The target was a bacterial HEPN domain-containing protein: MEDKYYSELVLIRMERAAELLKDAEELLINGSYKSANNRAYYAIEKAINALLIDKHIETKTHNGALKMFNVEYVRVENAYFTDEDYRLIAKAEQIRSVSDYDDFYVASKEETKKQVENAQYLIDKIKAYFHYEKN

The starting antibody Fv, with VH and VL each numbered sequentially: VH: EVQLVQSGAEVKKPGESLKISCKGSGYDFPYHYIGWVRQMPGKGLEWMGIIFPAASIKRYSPSFQGQVTISADKSITTAYLQWSSLKASDTAMYYCARASGKSYTNLDHWGQGTLVTVSS VL: DIVMTQTPLSSPVTLGQPASISCRSSQSLLDILGITYLYWLQQRPGQPPRLLIYEVSNRASGVPDRFSGSGAGTDFTLKISRVEAEDVGVYYCMQGMYFPPTFGGGTKVEIK

A model of the two together, with the target as the first chain:
Amino acid sequence: MEDKYYSELVLIRMERAAELLKDAEELLINGSYKSANNRAYYAIEKAINALLIDKHIETKTHNGALKMFNVEYVRVENAYFTDEDYRLIAKAEQIRSVSDYDDFYVASKEETKKQVENAQYLIDKIKAYFHYEKN
Amino acid sequence: EVQLVQSGAEVKKPGESLKISCKGSGYDFPYHYIGWVRQMPGKGLEWMGIIFPAASIKRYSPSFQGQVTISADKSITTAYLQWSSLKASDTAMYYCARASGKSYTNLDHWGQGTLVTVSS
Amino acid sequence: DIVMTQTPLSSPVTLGQPASISCRSSQSLLDILGITYLYWLQQRPGQPPRLLIYEVSNRASGVPDRFSGSGAGTDFTLKISRVEAEDVGVYYCMQGMYFPPTFGGGTKVEIK
Repeated sequence: MEDKYYSELVLIRMERAAELLKDAEELLINGSYKSANNRAYYAIEKAINALLIDKHIETKTHNGALKMFNVEYVRVENAYFTDEDYRLIAKAEQIRSVSDYDDFYVASKEETKKQVENAQYLIDKIKAYFHYEKN
Repeated sequence: EVQLVQSGAEVKKPGESLKISCKGSGYDFPYHYIGWVRQMPGKGLEWMGIIFPAASIKRYSPSFQGQVTISADKSITTAYLQWSSLKASDTAMYYCARASGKSYTNLDHWGQGTLVTVSS
Repeated sequence: DIVMTQTPLSSPVTLGQPASISCRSSQSLLDILGITYLYWLQQRPGQPPRLLIYEVSNRASGVPDRFSGSGAGTDFTLKISRVEAEDVGVYYCMQGMYFPPTFGGGTKVEIK
């Protein structure tokens, strides 16, 4: 019961991440750069949440999730995830925050495209973690 | 001891295919990124792309996206760089480099290089 | 892509004297964790590149202490306190903060 519950929740989170990433790609194509940055971050967040759920870790905030990801997946021996992976997540949250709340921030096409590409990279790497490292 | 041993020099004609190799040993091959770096004759270094062999996750510099294919075979601890159709402008030295386990930009070990010469 | 500009292009040096190489990036290489992703590589004649310095100032394994790195933000320096014959070659800076990583154009150190 418990193992099936967590594995189903991991799948639901990863499916949601894929949906949000698709939304980000469409928003980028349509020139909605701030909205694309928002969706790219939340796609990453859902995939990070799946990793934490797999370890039965619950968090209530973006910062809490990022901290637990760093502790549980980056700052371990023989880590699958690198410092750059952590940095890309933190940067995506920063860009999401300024896109949502800084009236003077101007999102460029080039920077937004990089954020969507980074999100695709991270989600692909997390999907591969569940197929390779989990069997 | 960490070692990266690359395949030997190649002399090719334009339009031919080529696949060069980089065999890693002395470390946990799947969990370190392998990067490829080009050095054209008398020129500096150009970062081409990387692969994380455990997941076959690849990233290319925009200048090289669609120009080459990076791959790896974990079972023989070997990474590859491949062209489907060589051009004379592909004449260069090609290096593979291993990244540290913590950072894919920290290229802490390098192969000896593979010279590729493409001429009519 | 981030532009890395090195000066000088060539640095002829008398044996035993210091050498100083400058590298400037088009954007800050400092991340939100306080880590700066600037690297120095050495390429001796006819040899592959070799990592000298990572994260601005940390010497890689086996690198003599006559090599030191410093800098912050966008401005970085590699110093060789006393140049030896084996230090001849081309030195590159590289940034790892932004994808794709990019190299400086190189500085040739040679004995005059």

Every structure and binding outcome here came from prediction, and none was measured.

For binding to the target, VH Y104N was predicted to be very harmful. In the starting design, this CDR-H3 tyrosine lay against target E84 and hydrogen-bonded to it through its own backbone. The asparagine design could not be placed reliably on the target. Asparagine offers the same backbone, so the missing ring was the likelier problem.

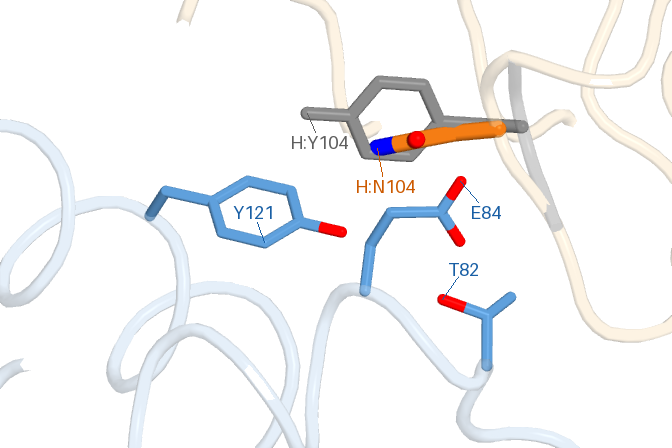
VH Y104N near target T82, E84 and Y121, with the old side chain in gray, the new one in orange and the target's residues in blue. Dashes in these pictures mark polar contacts in a single prediction; the text counts only contacts that most of the models share.

When introduced into this binder, VH R59F severely impaired predicted binding. The CDR-H2 arginine had hydrogen-bonded to target N118 while resting against target Y121. Phenylalanine cannot make that side-chain bond, which may have mattered, although the model gave no dependable complex to inspect.

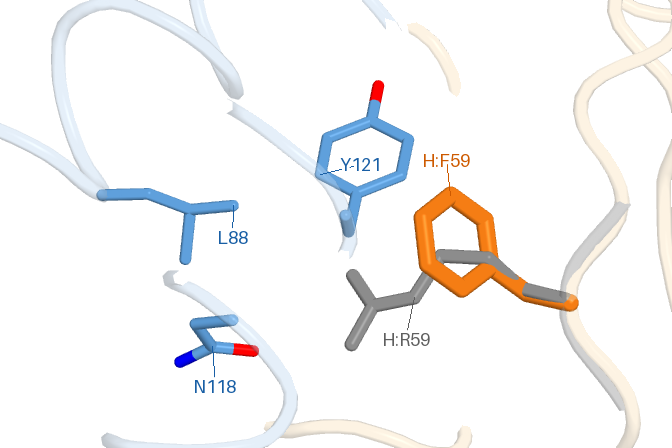
VH R59F with target L88, N118 and Y121.

VH A54F was flagged as probably binding far more loosely than the baseline. The small CDR-H2 alanine had sat against target Y132, and with phenylalanine there, no convincing arrangement of the two proteins emerged. A whole ring may have been too much for a space occupied by a methyl group.

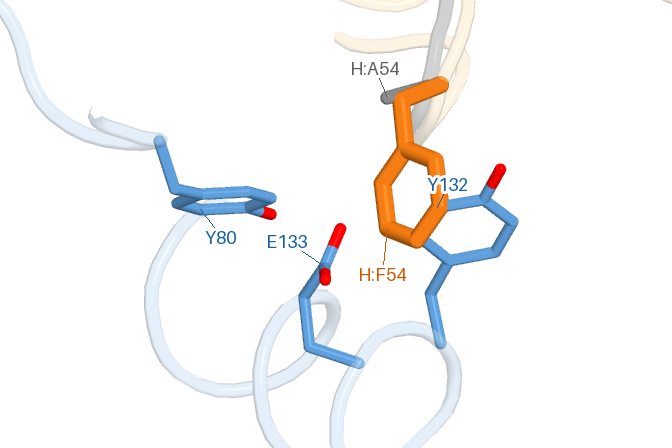
VH A54F beside target Y80, Y132 and E133.

For modelled binding, VH F52H was highly damaging. This CDR-H2 phenylalanine had packed against target Y80 and K125, whereas the histidine design's position on the target was uncertain. A tyrosine ring and the carbon stretch of a lysine both suit a nonpolar neighbor, so a smaller, more polar ring was plausibly a poor substitute.

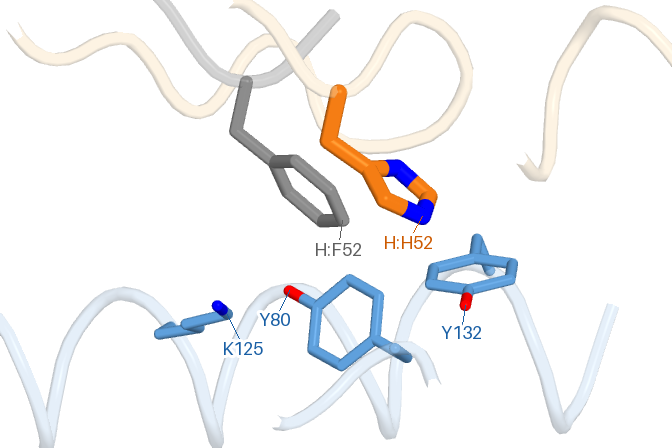
VH F52H among target Y80, K125 and Y132.

Introducing VL M97S improved predicted binding, and this design became the baseline. The CDR-L3 methionine had leaned on target R87 and made a backbone hydrogen bond to it, while serine only grazed it. Meanwhile, VL D31 gained a salt bridge to that arginine, VL I32 packed against it, and VL L33 reached target D83.

In the other chain, VH K102 lost an unfavorable approach to the similarly charged target R75, but hydrogen bonds from VH Y31 to target E133 and from the VH T105 backbone to target E84 also disappeared. The benefit may have been indirect, with the smaller side chain letting CDR-L1 settle around target R87.

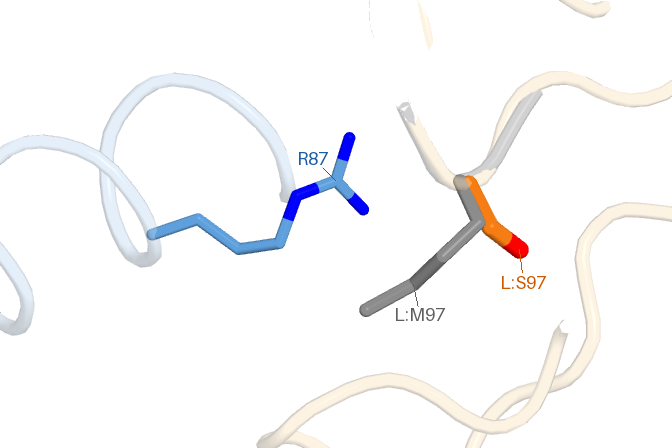
VL M97S next to target R87.

VH Y104R was expected to bind much more loosely than the new baseline. The tyrosine had still provided packing and a backbone hydrogen bond at target E84. Arginine might seem a natural partner for a glutamate, but it yielded no trustworthy bound structure, suggesting that opposite charge could not stand in for the ring.

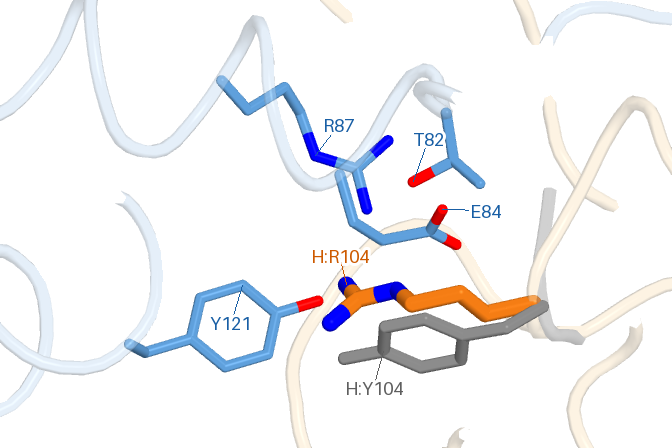
VH Y104R with target T82, E84, R87 and Y121.

For binding, VL I35Y was computed to be a major setback. The CDR-L1 isoleucine had only brushed target R75 and D83, and the tyrosine design had no well-defined placement. Such light contacts did not explain so large an effect.

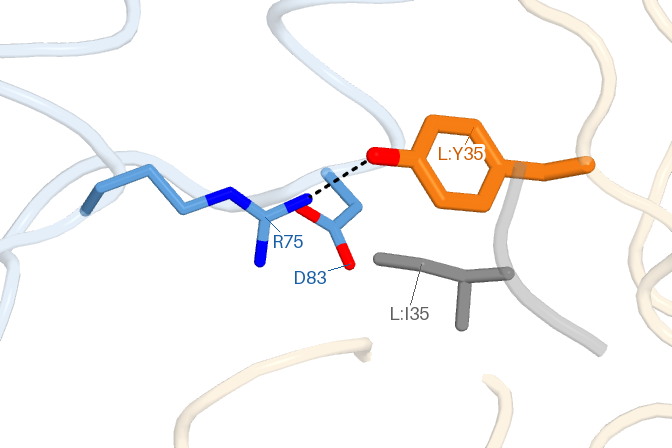
VL I35Y near target R75 and D83.

Swapped into the baseline, VH F52N sharply weakened predicted binding. Phenylalanine had been resting on target Y80 and K125, and without it the model again failed to settle on a complex. Together with the histidine result, this pointed to a need for a large nonpolar surface here.

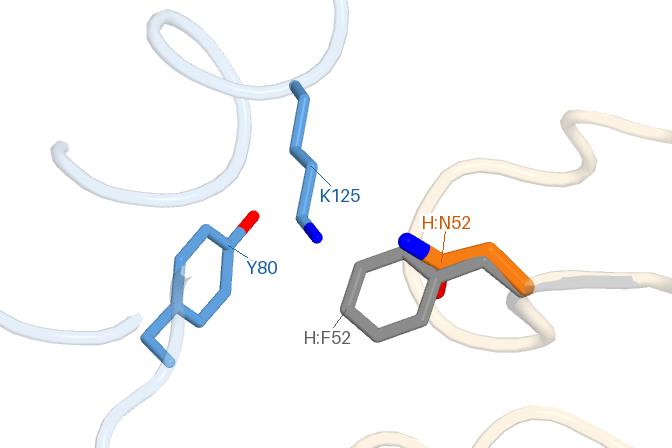
VH F52N alongside target Y80 and K125.

VH A54V was flagged as probably far tighter than the baseline, and was carried forward with VL M97S. By this stage, the alanine no longer held a consistent contact with the target, and valine restored the packing on target Y132. Nearby, VH Y31 traded its own contact with that tyrosine for packing and a hydrogen bond at target E133. Given the phenylalanine result, size seemed to be the key: valine was apparently big enough to reach without crowding.

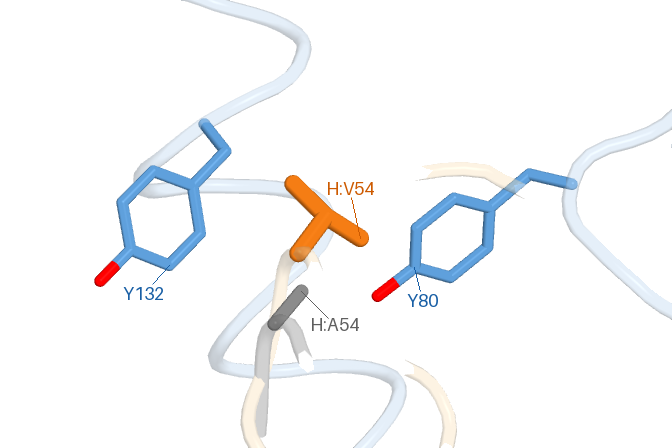
VH A54V beside target Y80 and Y132.

Repeated on the baseline containing VH V54, VH Y104R was again very harmful to predicted binding. The tyrosine had kept the same packing and backbone bond at target E84, and arginine once more left the binding mode unresolved. A better fit in CDR-H2 evidently did not make this CDR-H3 ring dispensable.

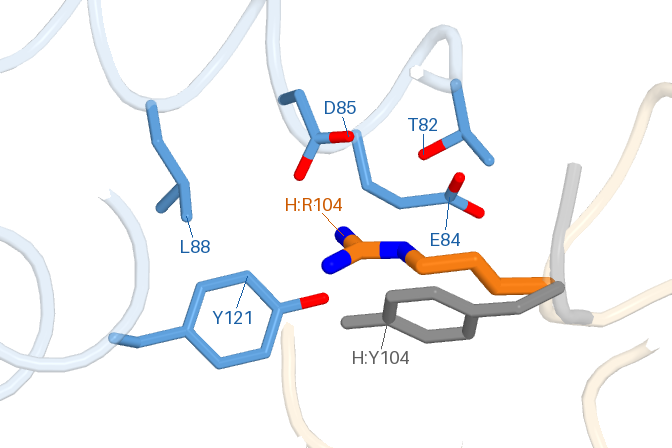
VH Y104R with target T82, E84, D85, L88 and Y121.

When introduced, VL D31N greatly impaired modelled binding. The aspartate had both packed against target R87 and formed a salt bridge with it, while the asparagine design produced no credible complex. Because asparagine is nearly the same size but neutral, the negative charge was probably what counted.

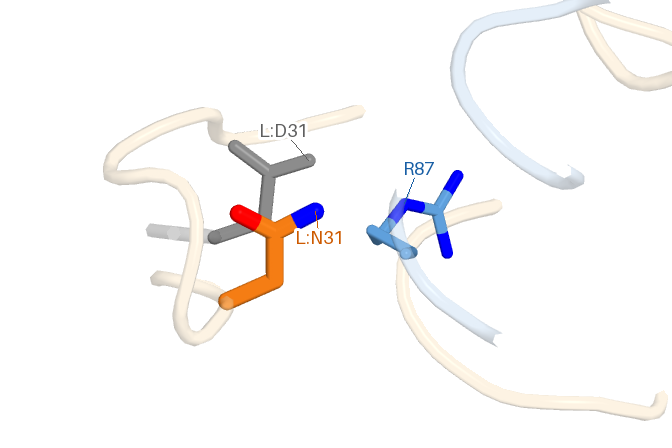
VL D31N next to target R87.

VL Y37D came out as probably far looser than the baseline in the predictions. The CDR-L1 tyrosine had hydrogen-bonded to target D83 and packed against both D83 and R87. Aspartate formed a salt bridge with target R87 instead, but also put its negative charge close to target E84.

Elsewhere, VH T105 gained a hydrogen bond to target E84, while bonds from VH K102 to the target V76 backbone and from the VL G96 backbone to target R87 were lost. The new salt bridge apparently could not pay for the repulsion and the missing contacts.

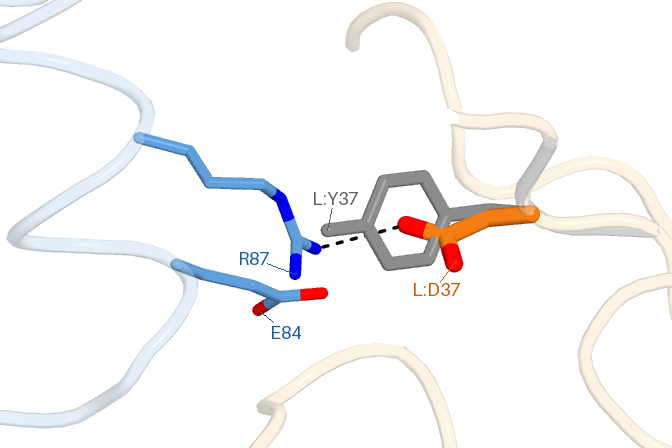
VL Y37D near target E84 and R87.

For binding to the target, VH R59I was predicted to be very costly. Isoleucine kept the packing on target Y121 but lost the hydrogen bond to target N118, and VH Y31 also lost its bond to target E133. With phenylalanine and isoleucine both faring badly, nonpolar contact alone seemed insufficient without arginine's long reach and polar tip.

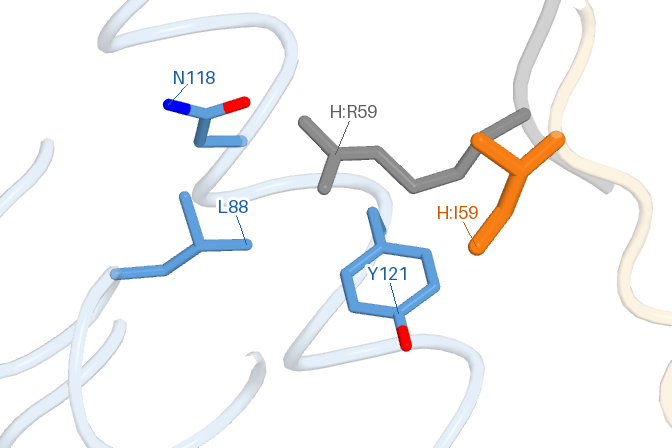
VH R59I with target L88, N118 and Y121.

Introducing VL Y98F had essentially no effect on predicted binding, and the baseline kept its tyrosine. Neither residue at this CDR-L3 position made a lasting contact with the target, so removing the hydroxyl presumably took little from the interface.

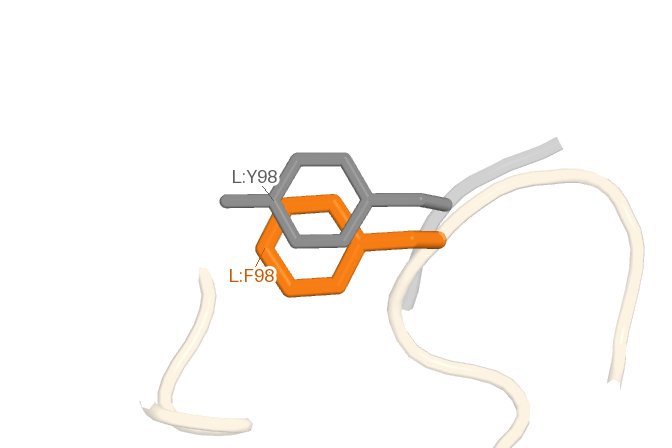
VL Y98F, with no target residue near enough to be shown.

VH G101R was flagged as probably tighter than the baseline, and was kept. The CDR-H3 glycine had made no consistent contact, whereas arginine lay against target N78 and hydrogen-bonded to the backbones of target N78 and A79. Exposed backbone carbonyls in a loop are good partners for arginine, which likely helped here.

Its neighbor VH K102 exchanged a hydrogen bond to the target V76 backbone for a salt bridge with target D83. VH Y33 also picked up packing on target T82, and the VH T105 backbone regained its bond to target E84.

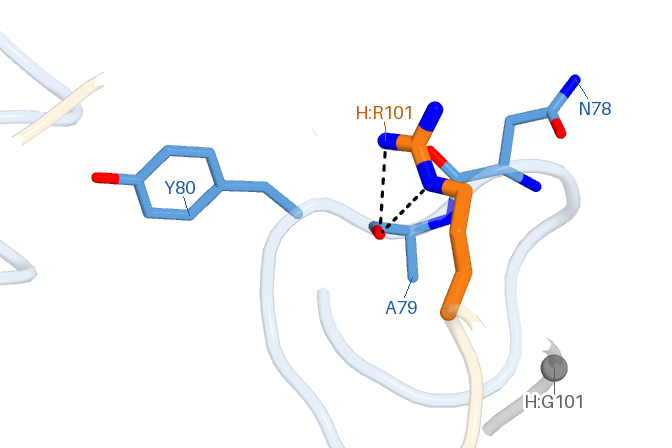
VH G101R alongside target N78, A79 and Y80.

The best design overall combined VH A54V/G101R with VL M97S, and was predicted to bind far better than the start, with a confidently modelled interface: VH: EVQLVQSGAEVKKPGESLKISCKGSGYDFPYHYIGWVRQMPGKGLEWMGIIFPVASIKRYSPSFQGQVTISADKSITTAYLQWSSLKASDTAMYYCARASRKSYTNLDHWGQGTLVTVSS VL: DIVMTQTPLSSPVTLGQPASISCRSSQSLLDILGITYLYWLQQRPGQPPRLLIYEVSNRASGVPDRFSGSGAGTDFTLKISRVEAEDVGVYYCMQGSYFPPTFGGGTKVEIK

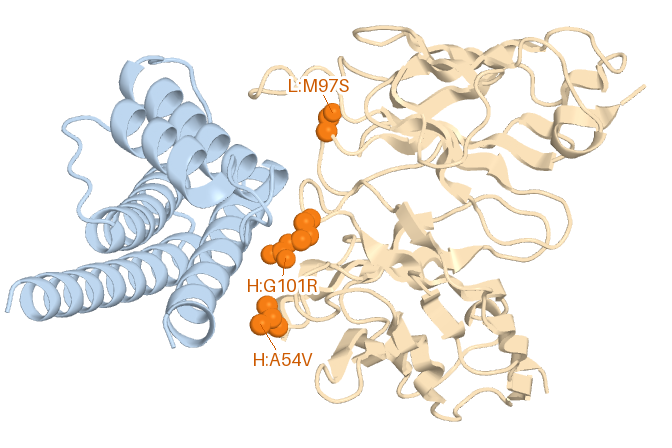
The whole final complex, with the target in pale blue, the binder in pale orange and the side chains that differ from the start as orange spheres.

Taken together, the predictions favored a binder that met the target's charged D83, E84 and R87 with a mix of rings and carefully placed charge. That meant tyrosine at VH 104 against target E84, tyrosine at VL 37 bonding to target D83, and a negative side chain at VL 31 paired with target R87. Beside that arginine, a small serine was preferred to methionine at VL 97.

Around the target's tyrosines, the predictions favored nonpolar side chains of suitable size: phenylalanine at VH 52 against target Y80 and K125, and a compact valine at VH 54 against target Y132. Long hydrogen-bond donors completed the picture, with arginine at VH 59 reaching target N118 and arginine at VH 101 reaching the loop backbone at target N78 and A79.

The swaps to avoid, by these predictions, were those that replaced the rings at VH 52, VH 104 or VL 37 with more polar or charged groups, neutralized VL D31, made VH 59 nonpolar, or put a bulky ring at VH 54 or VL 35. Adding an opposite charge near a charged target residue was not enough when it cost a well-packed ring.